# Matching a Small Helical Binder to a Greasy, Charge-Ringed Surface

The target is a nucleotidyltransferase domain-containing protein, and the site poses a mixed chemical problem. One target helix offers Phe61, Val62, Leu66 and Tyr69, a largely greasy strip that water covers poorly. Around it sit acidic residues (Asp48, Asp70, Glu77, Asp79) and basic ones (Arg90, Lys91). A binder must bury the strip while answering each charge with a suitable partner.

Target sequence: MAGRSARSRLDPVVVDFARRLAGALRLERLILFGSRARGDHLLTSDYDFIIVSPDFEGQPFVQRGLALYDLWEGDAEFDALCYTPAEFERKRRQLGIVQSAVNEGIEVELDRGQRHNRP

The starting design is a 67-residue minibinder. Its Tyr7, Tyr48, Leu49 and Phe59 cover parts of the strip, Lys55 pairs with the target's Asp48 and Asp79, and Asp56 and Asp58 face the basic side.

Starting design: MTLEEIYKKAFKIFVEGKKKGYSRAKTKELIVAALSKYDPYAARLADYLHSNFDKDPDFAKEVKEEQ

Predicted structure:
Amino acid sequence: MAGRSARSRLDPVVVDFARRLAGALRLERLILFGSRARGDHLLTSDYDFIIVSPDFEGQPFVQRGLALYDLWEGDAEFDALCYTPAEFERKRRQLGIVQSAVNEGIEVELDRGQRHNRP
Amino acid sequence: MTLEEIYKKAFKIFVEGKKKGYSRAKTKELIVAALSKYDPYAARLADYLHSNFDKDPDFAKEVKEEQ
Repeated sequence: MAGRSARSRLDPVVVDFARRLAGALRLERLILFGSRARGDHLLTSDYDFIIVSPDFEGQPFVQRGLALYDLWEGDAEFDALCYTPAEFERKRRQLGIVQSAVNEGIEVELDRGQRHNRP
Repeated sequence: MTLEEIYKKAFKIFVEGKKKGYSRAKTKELIVAALSKYDPYAARLADYLHSNFDKDPDFAKEVKEEQ
């Protein structure tokens, strides 16, 4: 209920981005943080995300977020910290922006209820 | 240029800018000047480098170690 309530409050562009990300990579976590998650943003404020996927393994750090820009449909820009699951788990245990985002951000609900149907 | 080559060049320019104490604006200008003819996203790439440097201390340490 709480997770669905958070999703119902999300900007439609964020919901759309989550769906497009899930189609493009093995998306494990998507966390909206910063002013857009707090609700004290300006119309021009960036959307700040943490994006977690095993598909980032072996990719140069900067390439991870740049490859995703064409999936974003918002008028304001997005910004992303893109981590493998191992990187994310290590960073969430340390004081810093990842821990704050986990505690205070909005975890975007992913459609993980898909059945294991394979063609 | 391949995306990997564009990227490595942008990273090298970014690292040099930090080493020389250039402003964000100057480093972005240099990345755009070097790469915009190969990649329409050169300005966004510069912004991504700066954002990740500001927000991820491990990336910031890697940049400093490359100096």

Structures and binding effects alike are computed, taken from a structure prediction model's own assessment of the interface, not measured. Whether any of these designs really binds is unknown. Each step below swaps one or two residues in the working design, which changes only when a swap is predicted to improve it.

**Steps through the interface**

Step 1. The swap is Asp39Glu, in a loop of the starting design, where Asp39 only grazes the target's Leu66. The result is a predicted loss, so the working design stays as it is. Glu39 has no lasting contact with the target. The binder's Asp47 also no longer sits near the target's Glu77, which should relieve repulsion, so the contacts do not explain the loss.

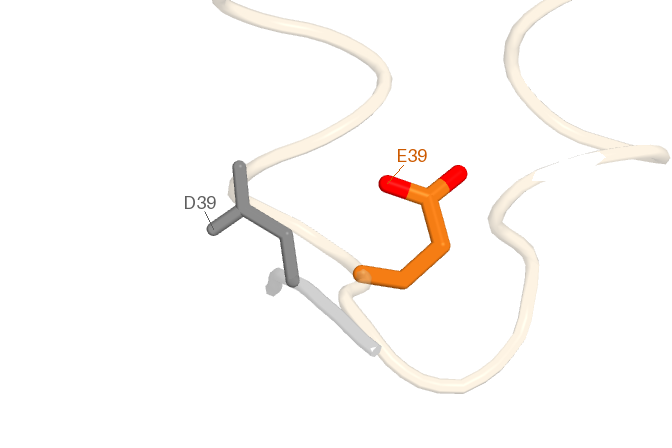
Close-up of Asp39Glu, with the old side chain gray, the new one orange and the old binder laid onto the new pose; target residues are blue in these views, but none is close enough to be drawn here. In every panel, a dashed line is a polar contact in that particular model; the description keeps to bonds found in a majority of the models.

Step 2. Tyr41Glu changes another loop residue, whose tyrosine hydrogen-bonds to the target's Asp70. The predicted effect is negative, and the swap is dropped. The model cannot place Glu41 with confidence. A likely reason is charge: glutamate brings a second negative group towards Asp70.

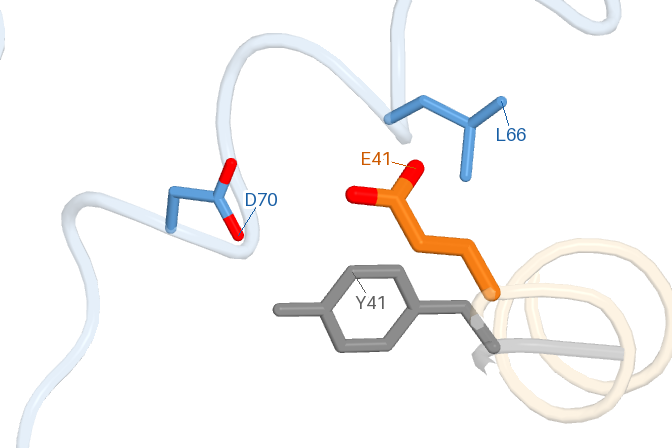
Close-up of Tyr41Glu, with the target's Leu66 and Asp70.

Step 3. Tyr7His/Asn52Arg alters two helices at once. Tyr7, in helix 1, lies against the target's Pro60, Val62 and Gln63 and hydrogen-bonds to the backbone of Gln63; Asn52, in helix 3, rests on Phe61. Together the swaps bring a predicted loss, and the starting design remains the working design. Neither new side chain is placed reliably, so the loss cannot be assigned to one of them.

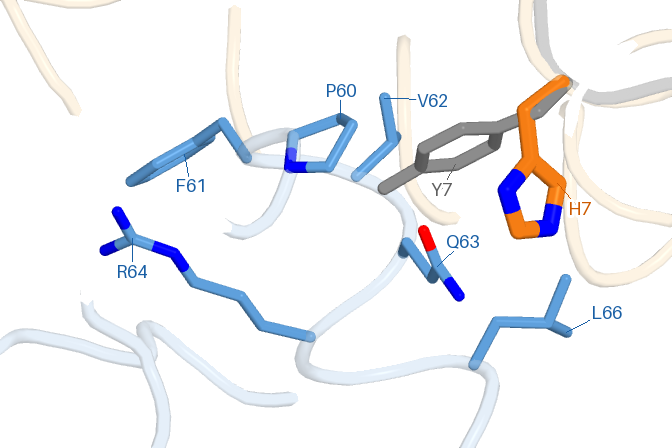
Close-up of Tyr7His, laid onto the earlier design's pose, with the target's Pro60, Phe61, Val62, Gln63, Arg64 and Leu66.

Step 4. Asp39Glu/Tyr48His pairs the loop swap of step 1 with one in helix 3. Tyr48 covers the target's Val62, Gly65 and Tyr69 and hydrogen-bonds to the backbone of Gly65. This time there is a predicted gain, and the pair becomes the working design. His48 now touches Leu66, the backbone of Leu3 gains a hydrogen bond to Gln63, and Tyr41 gives up its bond to Asp70. Since Asp39Glu alone is predicted to hurt, His48 probably matters, though it is not tested alone and the contacts do not show why it helps.

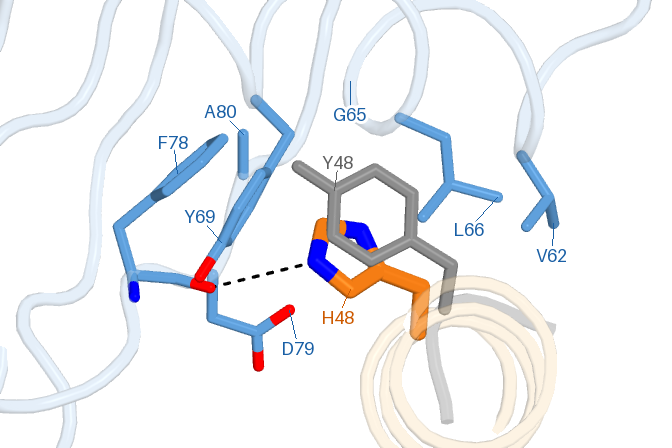
Close-up of Tyr48His, with the target's Val62, Gly65, Leu66, Tyr69, Phe78, Asp79 and Ala80.

Step 5. Tyr41Gly removes the side chain at position 41, where the tyrosine now leans on the target's Leu66. A predicted loss follows, and the working design is unchanged. Gly41 makes no stable contact, and the hydrogen bond from Leu3's backbone to Gln63 disappears. Glycine probably fails here because it has no side chain to cover Leu66.

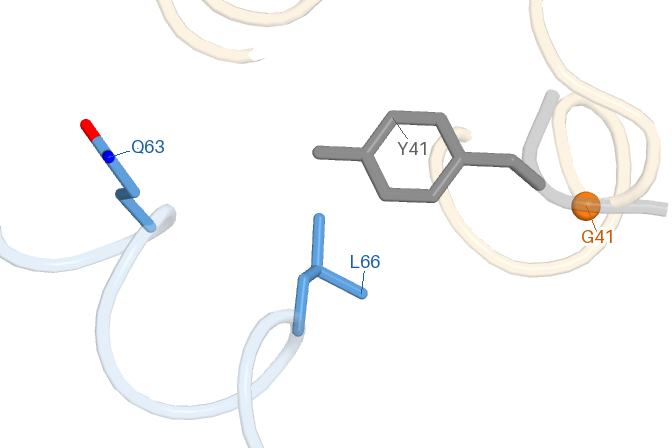
Close-up of Tyr41Gly, with the target's Gln63 and Leu66.

Step 6. Tyr41Gly/His48Phe repeats that glycine and adds a phenylalanine in helix 3; both old residues touch the target's Leu66. The predicted effect is negative, and neither swap is kept. Phe48 reaches Gly65, Leu66, Phe78 and Asp79, yet Asn52 and Asp56 both lose Phe61. More contact at position 48 evidently does not make up for the losses elsewhere, and Gly41 may account for part of the result.

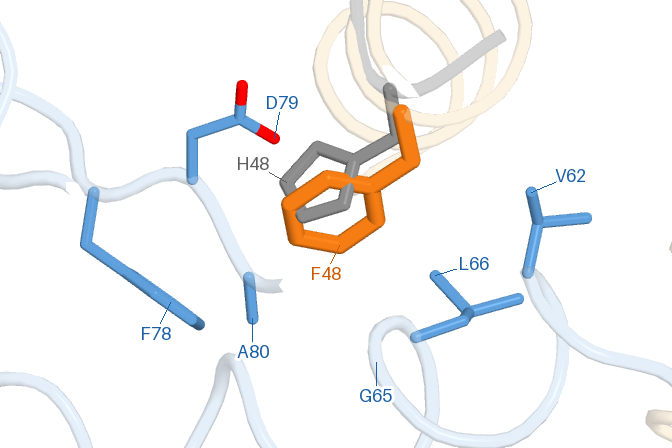
Close-up of His48Phe, with the target's Val62, Gly65, Leu66, Phe78, Asp79 and Ala80.

Step 7. His48Lys/Asp58Trp replaces the histidine on Leu66 and, in helix 4, an aspartate that forms a salt bridge with the target's Lys91. The pair carries a large predicted loss, and the working design stands. Neither new residue has a dependable position. Tryptophan cannot supply the negative charge that Lys91 had as a partner, but the share of each swap is unknown.

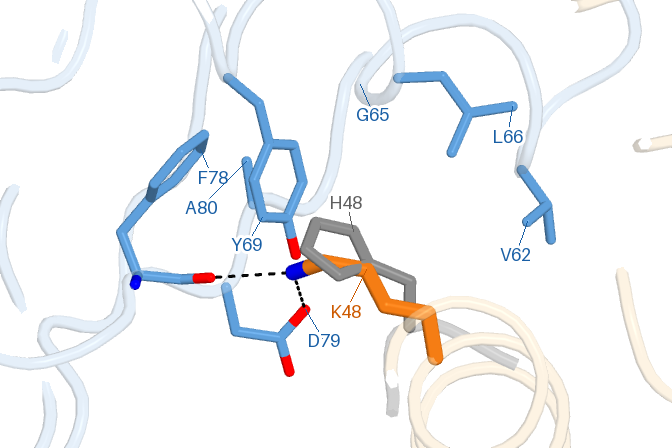
Close-up of His48Lys, with the target's Val62, Gly65, Leu66, Tyr69, Phe78, Asp79 and Ala80.

Step 8. Leu3Phe enlarges a helix 1 residue whose backbone hydrogen-bonds to the target's Gln63. The model predicts a loss, and leucine stays. Phe3 lies against Gln63, but the backbone bond is gone and Tyr7 no longer touches Gln63. The larger ring probably crowds its neighbour.

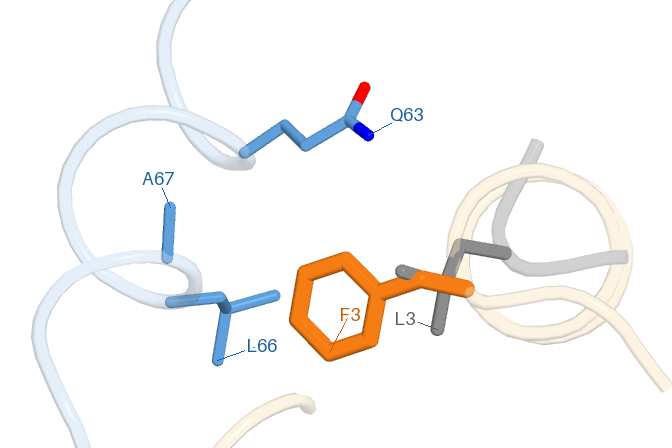
Close-up of Leu3Phe, with the target's Gln63, Leu66 and Ala67.

Step 9. Tyr41His returns to the loop, where the tyrosine touches the target's Leu66. Here the predicted gain is large, and His41 enters the working design. It sits against Tyr69 and Asp70 and hydrogen-bonds to Asp70, while His48 shifts from Leu66 to Tyr69 and bonds to it. Histidine plausibly suits this spot because it joins an aromatic ring to a polar group that can pair with an acid.

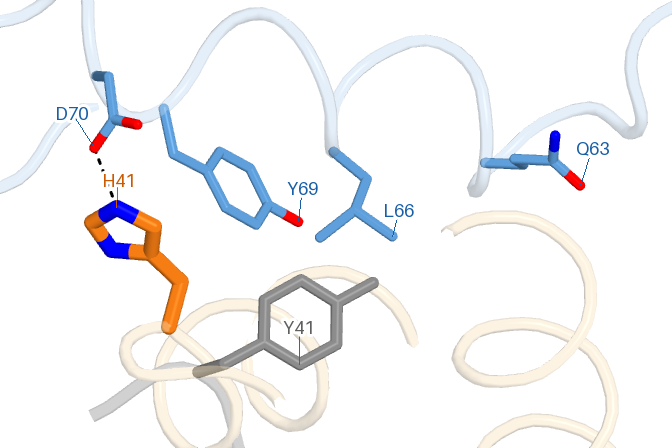
Close-up of Tyr41His, with the target's Gln63, Leu66, Tyr69 and Asp70.

Step 10. His41Glu/Lys55Tyr changes the new histidine together with Lys55 in helix 3, which forms salt bridges with the target's Asp48 and Asp79 and covers Leu81 and Ile97. There is a large predicted loss, and both old residues remain. Neither replacement is confidently placed. The pair removes a positive charge and adds a negative one beside acidic target residues, a likely cause, though the two swaps are not separated.

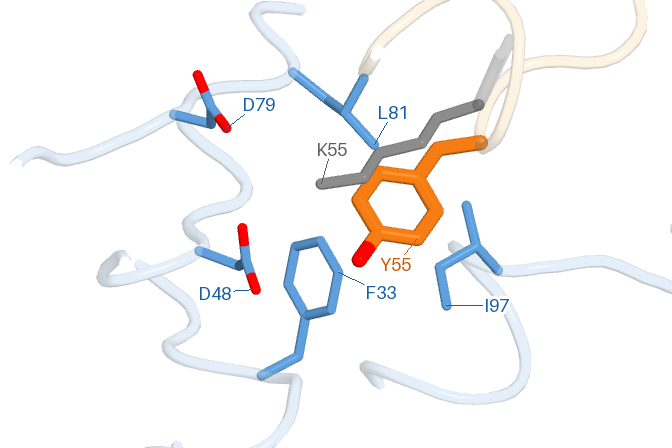
Close-up of Lys55Tyr, with the target's Phe33, Asp48, Asp79, Leu81 and Ile97.

Step 11. Tyr7Asn/Asp56Ile affects the tyrosine on Pro60, Val62 and Gln63, and a loop aspartate that touches the target's Phe61, hydrogen-bonds to Tyr83 and pairs with Lys91. The predicted effect is strongly negative, so the working design is kept. Both new side chains lack a trustworthy position. Isoleucine cannot replace the aspartate's charge, but Asn7 may be equally to blame.

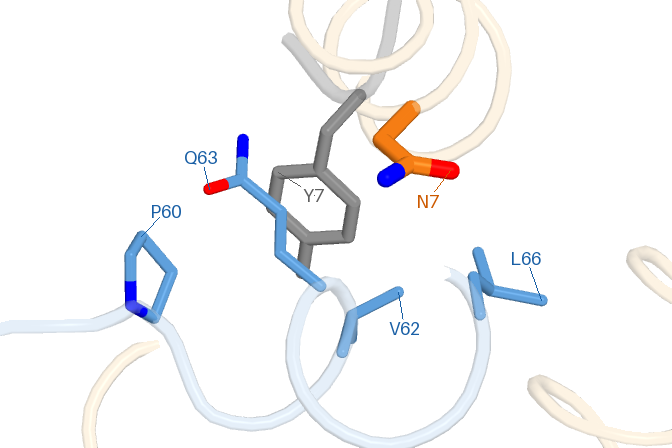
Close-up of Tyr7Asn, with the target's Pro60, Val62, Gln63 and Leu66.

Step 12. Tyr7Lys tests position 7 alone, starting from the same tyrosine contacts with Pro60, Val62 and Gln63. It brings a large predicted loss and is not adopted. Lys7 hydrogen-bonds to the backbone of Gln63 and touches Gln63 and Leu66, but leaves Pro60 and Val62. A charged, flexible chain is probably a poor substitute for an aromatic ring on this greasy patch.

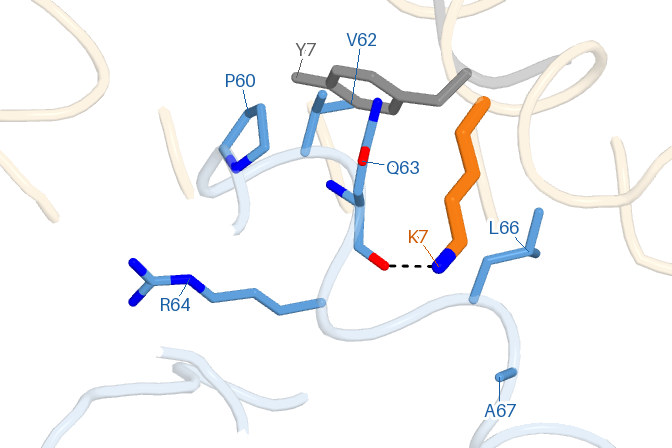
Close-up of Tyr7Lys, with the target's Pro60, Val62, Gln63, Arg64, Leu66 and Ala67.

Step 13. Phe59Tyr adds a single hydroxyl in helix 4, where the phenylalanine covers the target's Phe61 and Val62. Small as the change is, the predicted loss is large, and phenylalanine stays. Tyr59 touches the same two residues, while Leu45 loses Leu66. The added polar group may be costly in such greasy surroundings.

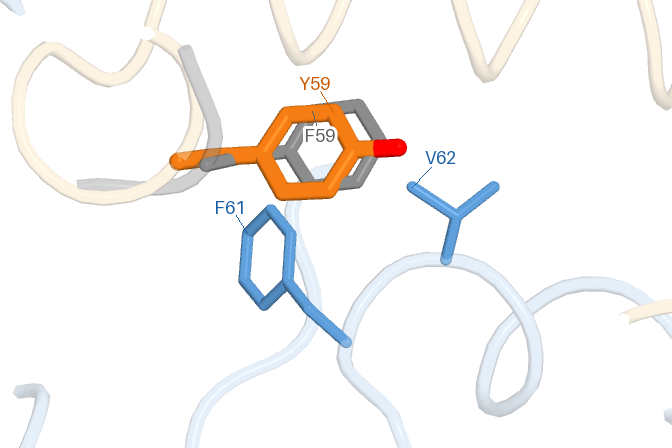
Close-up of Phe59Tyr, with the target's Phe61 and Val62.

Step 14. Glu66Leu lies near the end of helix 4, where the glutamate has no steady contact with the target. The swap gives a predicted gain and joins the working design. Leu66 of the binder does not touch the target either; the one new contact is between the binder's Leu45 and the target's Tyr69. The contacts offer no direct explanation.

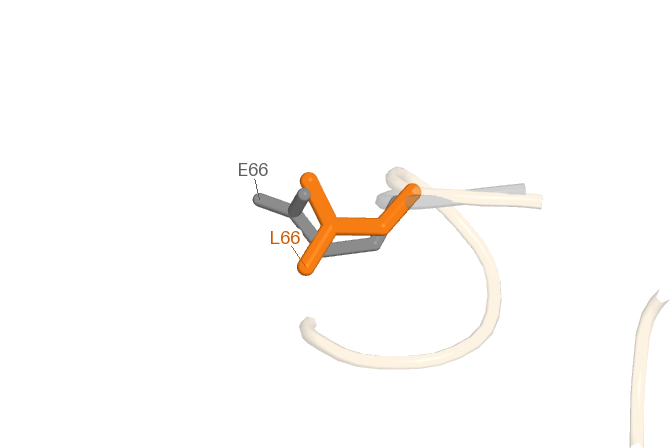
Close-up of Glu66Leu, with no target residue close enough to be drawn.

Step 15. Tyr7Trp keeps an aromatic ring at position 7 but makes it larger; the tyrosine touches the target's Pro60, Val62 and Gln63. The result is a predicted loss, and tyrosine is retained. Trp7 holds on to Pro60 and Gln63 but not Val62, which suggests that its bulk fits less well.

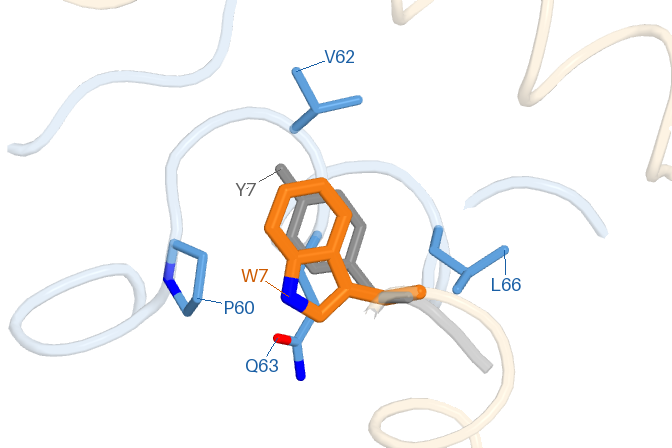
Close-up of Tyr7Trp, with the target's Pro60, Val62, Gln63 and Leu66.

Step 16. His41Asn/Asn52Arg replaces the histidine that touches Tyr69 and bonds to Asp70, and the asparagine that covers the target's Phe61, Val62 and Leu81 and hydrogen-bonds to the backbone of Ala80. A large predicted loss results, and the pair is rejected. Asn41 bonds to Tyr69 only through its own backbone, Arg52 bonds to the backbone of Phe61, and the whole binder shifts on the target. That shift prevents blame being assigned to either swap.

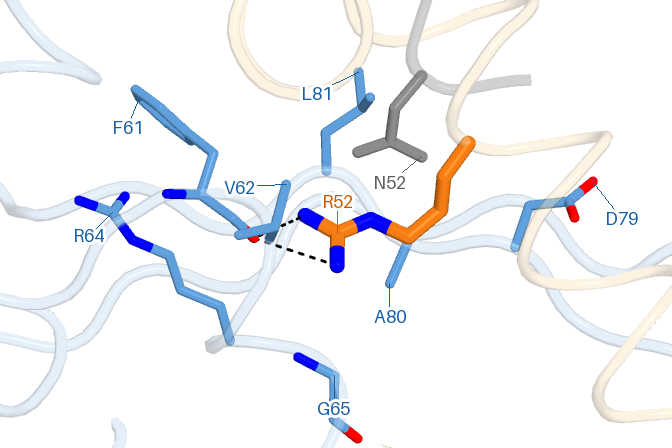
Close-up of Asn52Arg, with the target's Phe61, Val62, Arg64, Gly65, Asp79, Ala80 and Leu81.

Step 17. Asp58Leu/Phe59Tyr combines the tyrosine of step 13 with the loss of the aspartate that pairs with Lys91. The predicted effect is strongly negative, and the working design holds. Neither residue is placed with confidence. Phe59Tyr is already predicted to be harmful alone, so the cost of losing the charge at position 58 remains unclear.

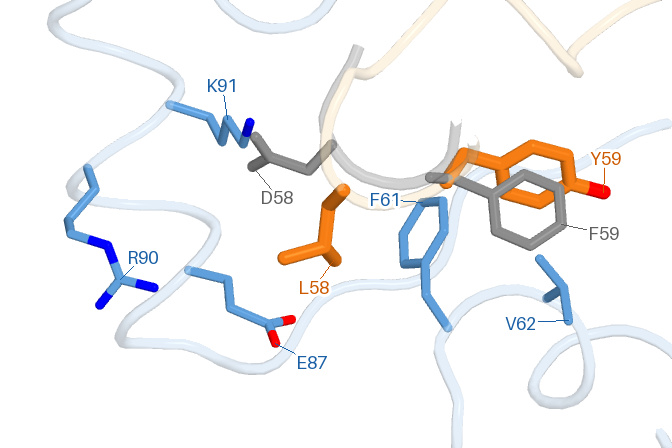
Close-up of Asp58Leu/Phe59Tyr, with the target's Phe61, Val62, Glu87, Arg90 and Lys91.

Step 18. His41Val puts a small greasy residue where the histidine touches the target's Tyr69 and hydrogen-bonds to Asp70. The model predicts a large loss, and histidine stays. Val41 touches Leu66 instead, and Arg44 loses its bond to the backbone of Tyr69. Valine's side chain cannot hydrogen-bond to Asp70, which probably contributes.

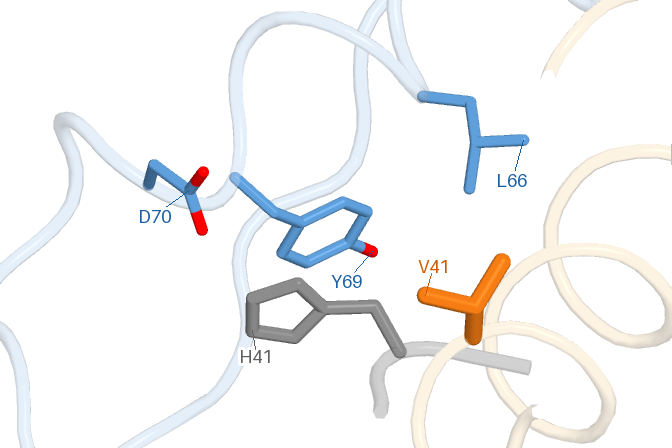
Close-up of His41Val, with the target's Leu66, Tyr69 and Asp70.

Step 19. Phe59Thr trims the phenylalanine that covers the target's Phe61 and Val62. This too is a large predicted loss, and the swap is discarded. Thr59 barely reaches those two residues, and Leu3, Tyr7 and Glu39 each lose a contact. A small, partly polar side chain probably leaves the greasy patch too exposed.

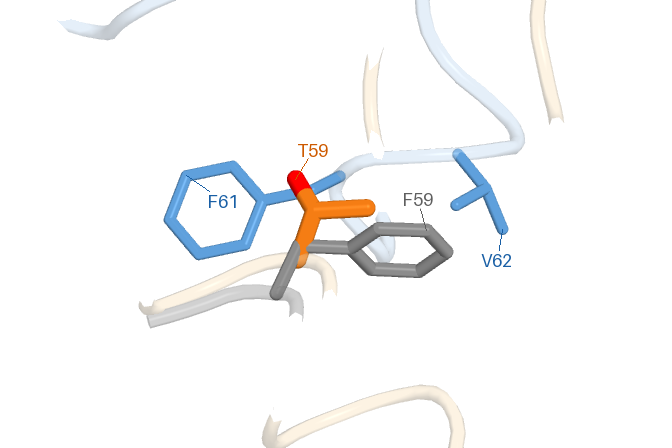
Close-up of Phe59Thr, with the target's Phe61 and Val62.

**The best design and its lessons**

The best design is the one reached at step 14. It carries Asp39Glu, Tyr41His, Tyr48His and Glu66Leu, and its predicted gain over the starting design is large.

Final design: MTLEEIYKKAFKIFVEGKKKGYSRAKTKELIVAALSKYEPHAARLADHLHSNFDKDPDFAKEVKELQ

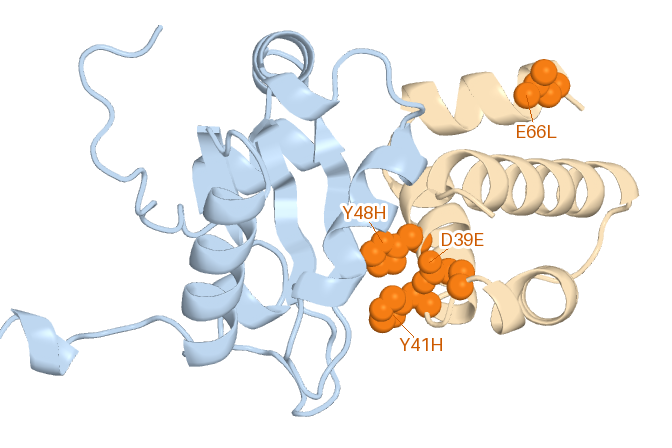
The whole final complex, with the target pale blue, the binder pale orange and the side chains that differ from the start shown as orange spheres.

For this target, the predictions favor aromatic residues of the right size on the greasy strip. Position 7 wants tyrosine against Pro60, Val62 and Gln63: lysine and the larger tryptophan both lose when tested alone. Position 59 wants phenylalanine on Phe61 and Val62, since either an added hydroxyl or a cut to threonine is costly.

Position 41 wants histidine, which meets both Tyr69 and Asp70. Glycine, valine and glutamate each fall short there in single swaps; asparagine appears only in a pair. Histidine also looks favorable at position 48, beside Tyr69, Phe78 and Asp79, although it arrived with Asp39Glu, and phenylalanine and lysine were tried only alongside other swaps.

Around the rim, charge matching is the sensible rule: a positive Lys55 for Asp48 and Asp79, and negative Asp56 and Asp58 for Lys91. Every swap at these positions came in a losing pair, so the support is suggestive rather than firm. The same caution covers Asn52, whose replacement by arginine lost twice in company. Leucine is preferred to phenylalanine at position 3. What to avoid, then, is negative charge near Asp70, polar or undersized groups against Phe61 and Val62, and extra bulk in helix 1. Finally, Glu66Leu is a reminder that a residue can improve the prediction without touching the target, for reasons the contacts do not reveal.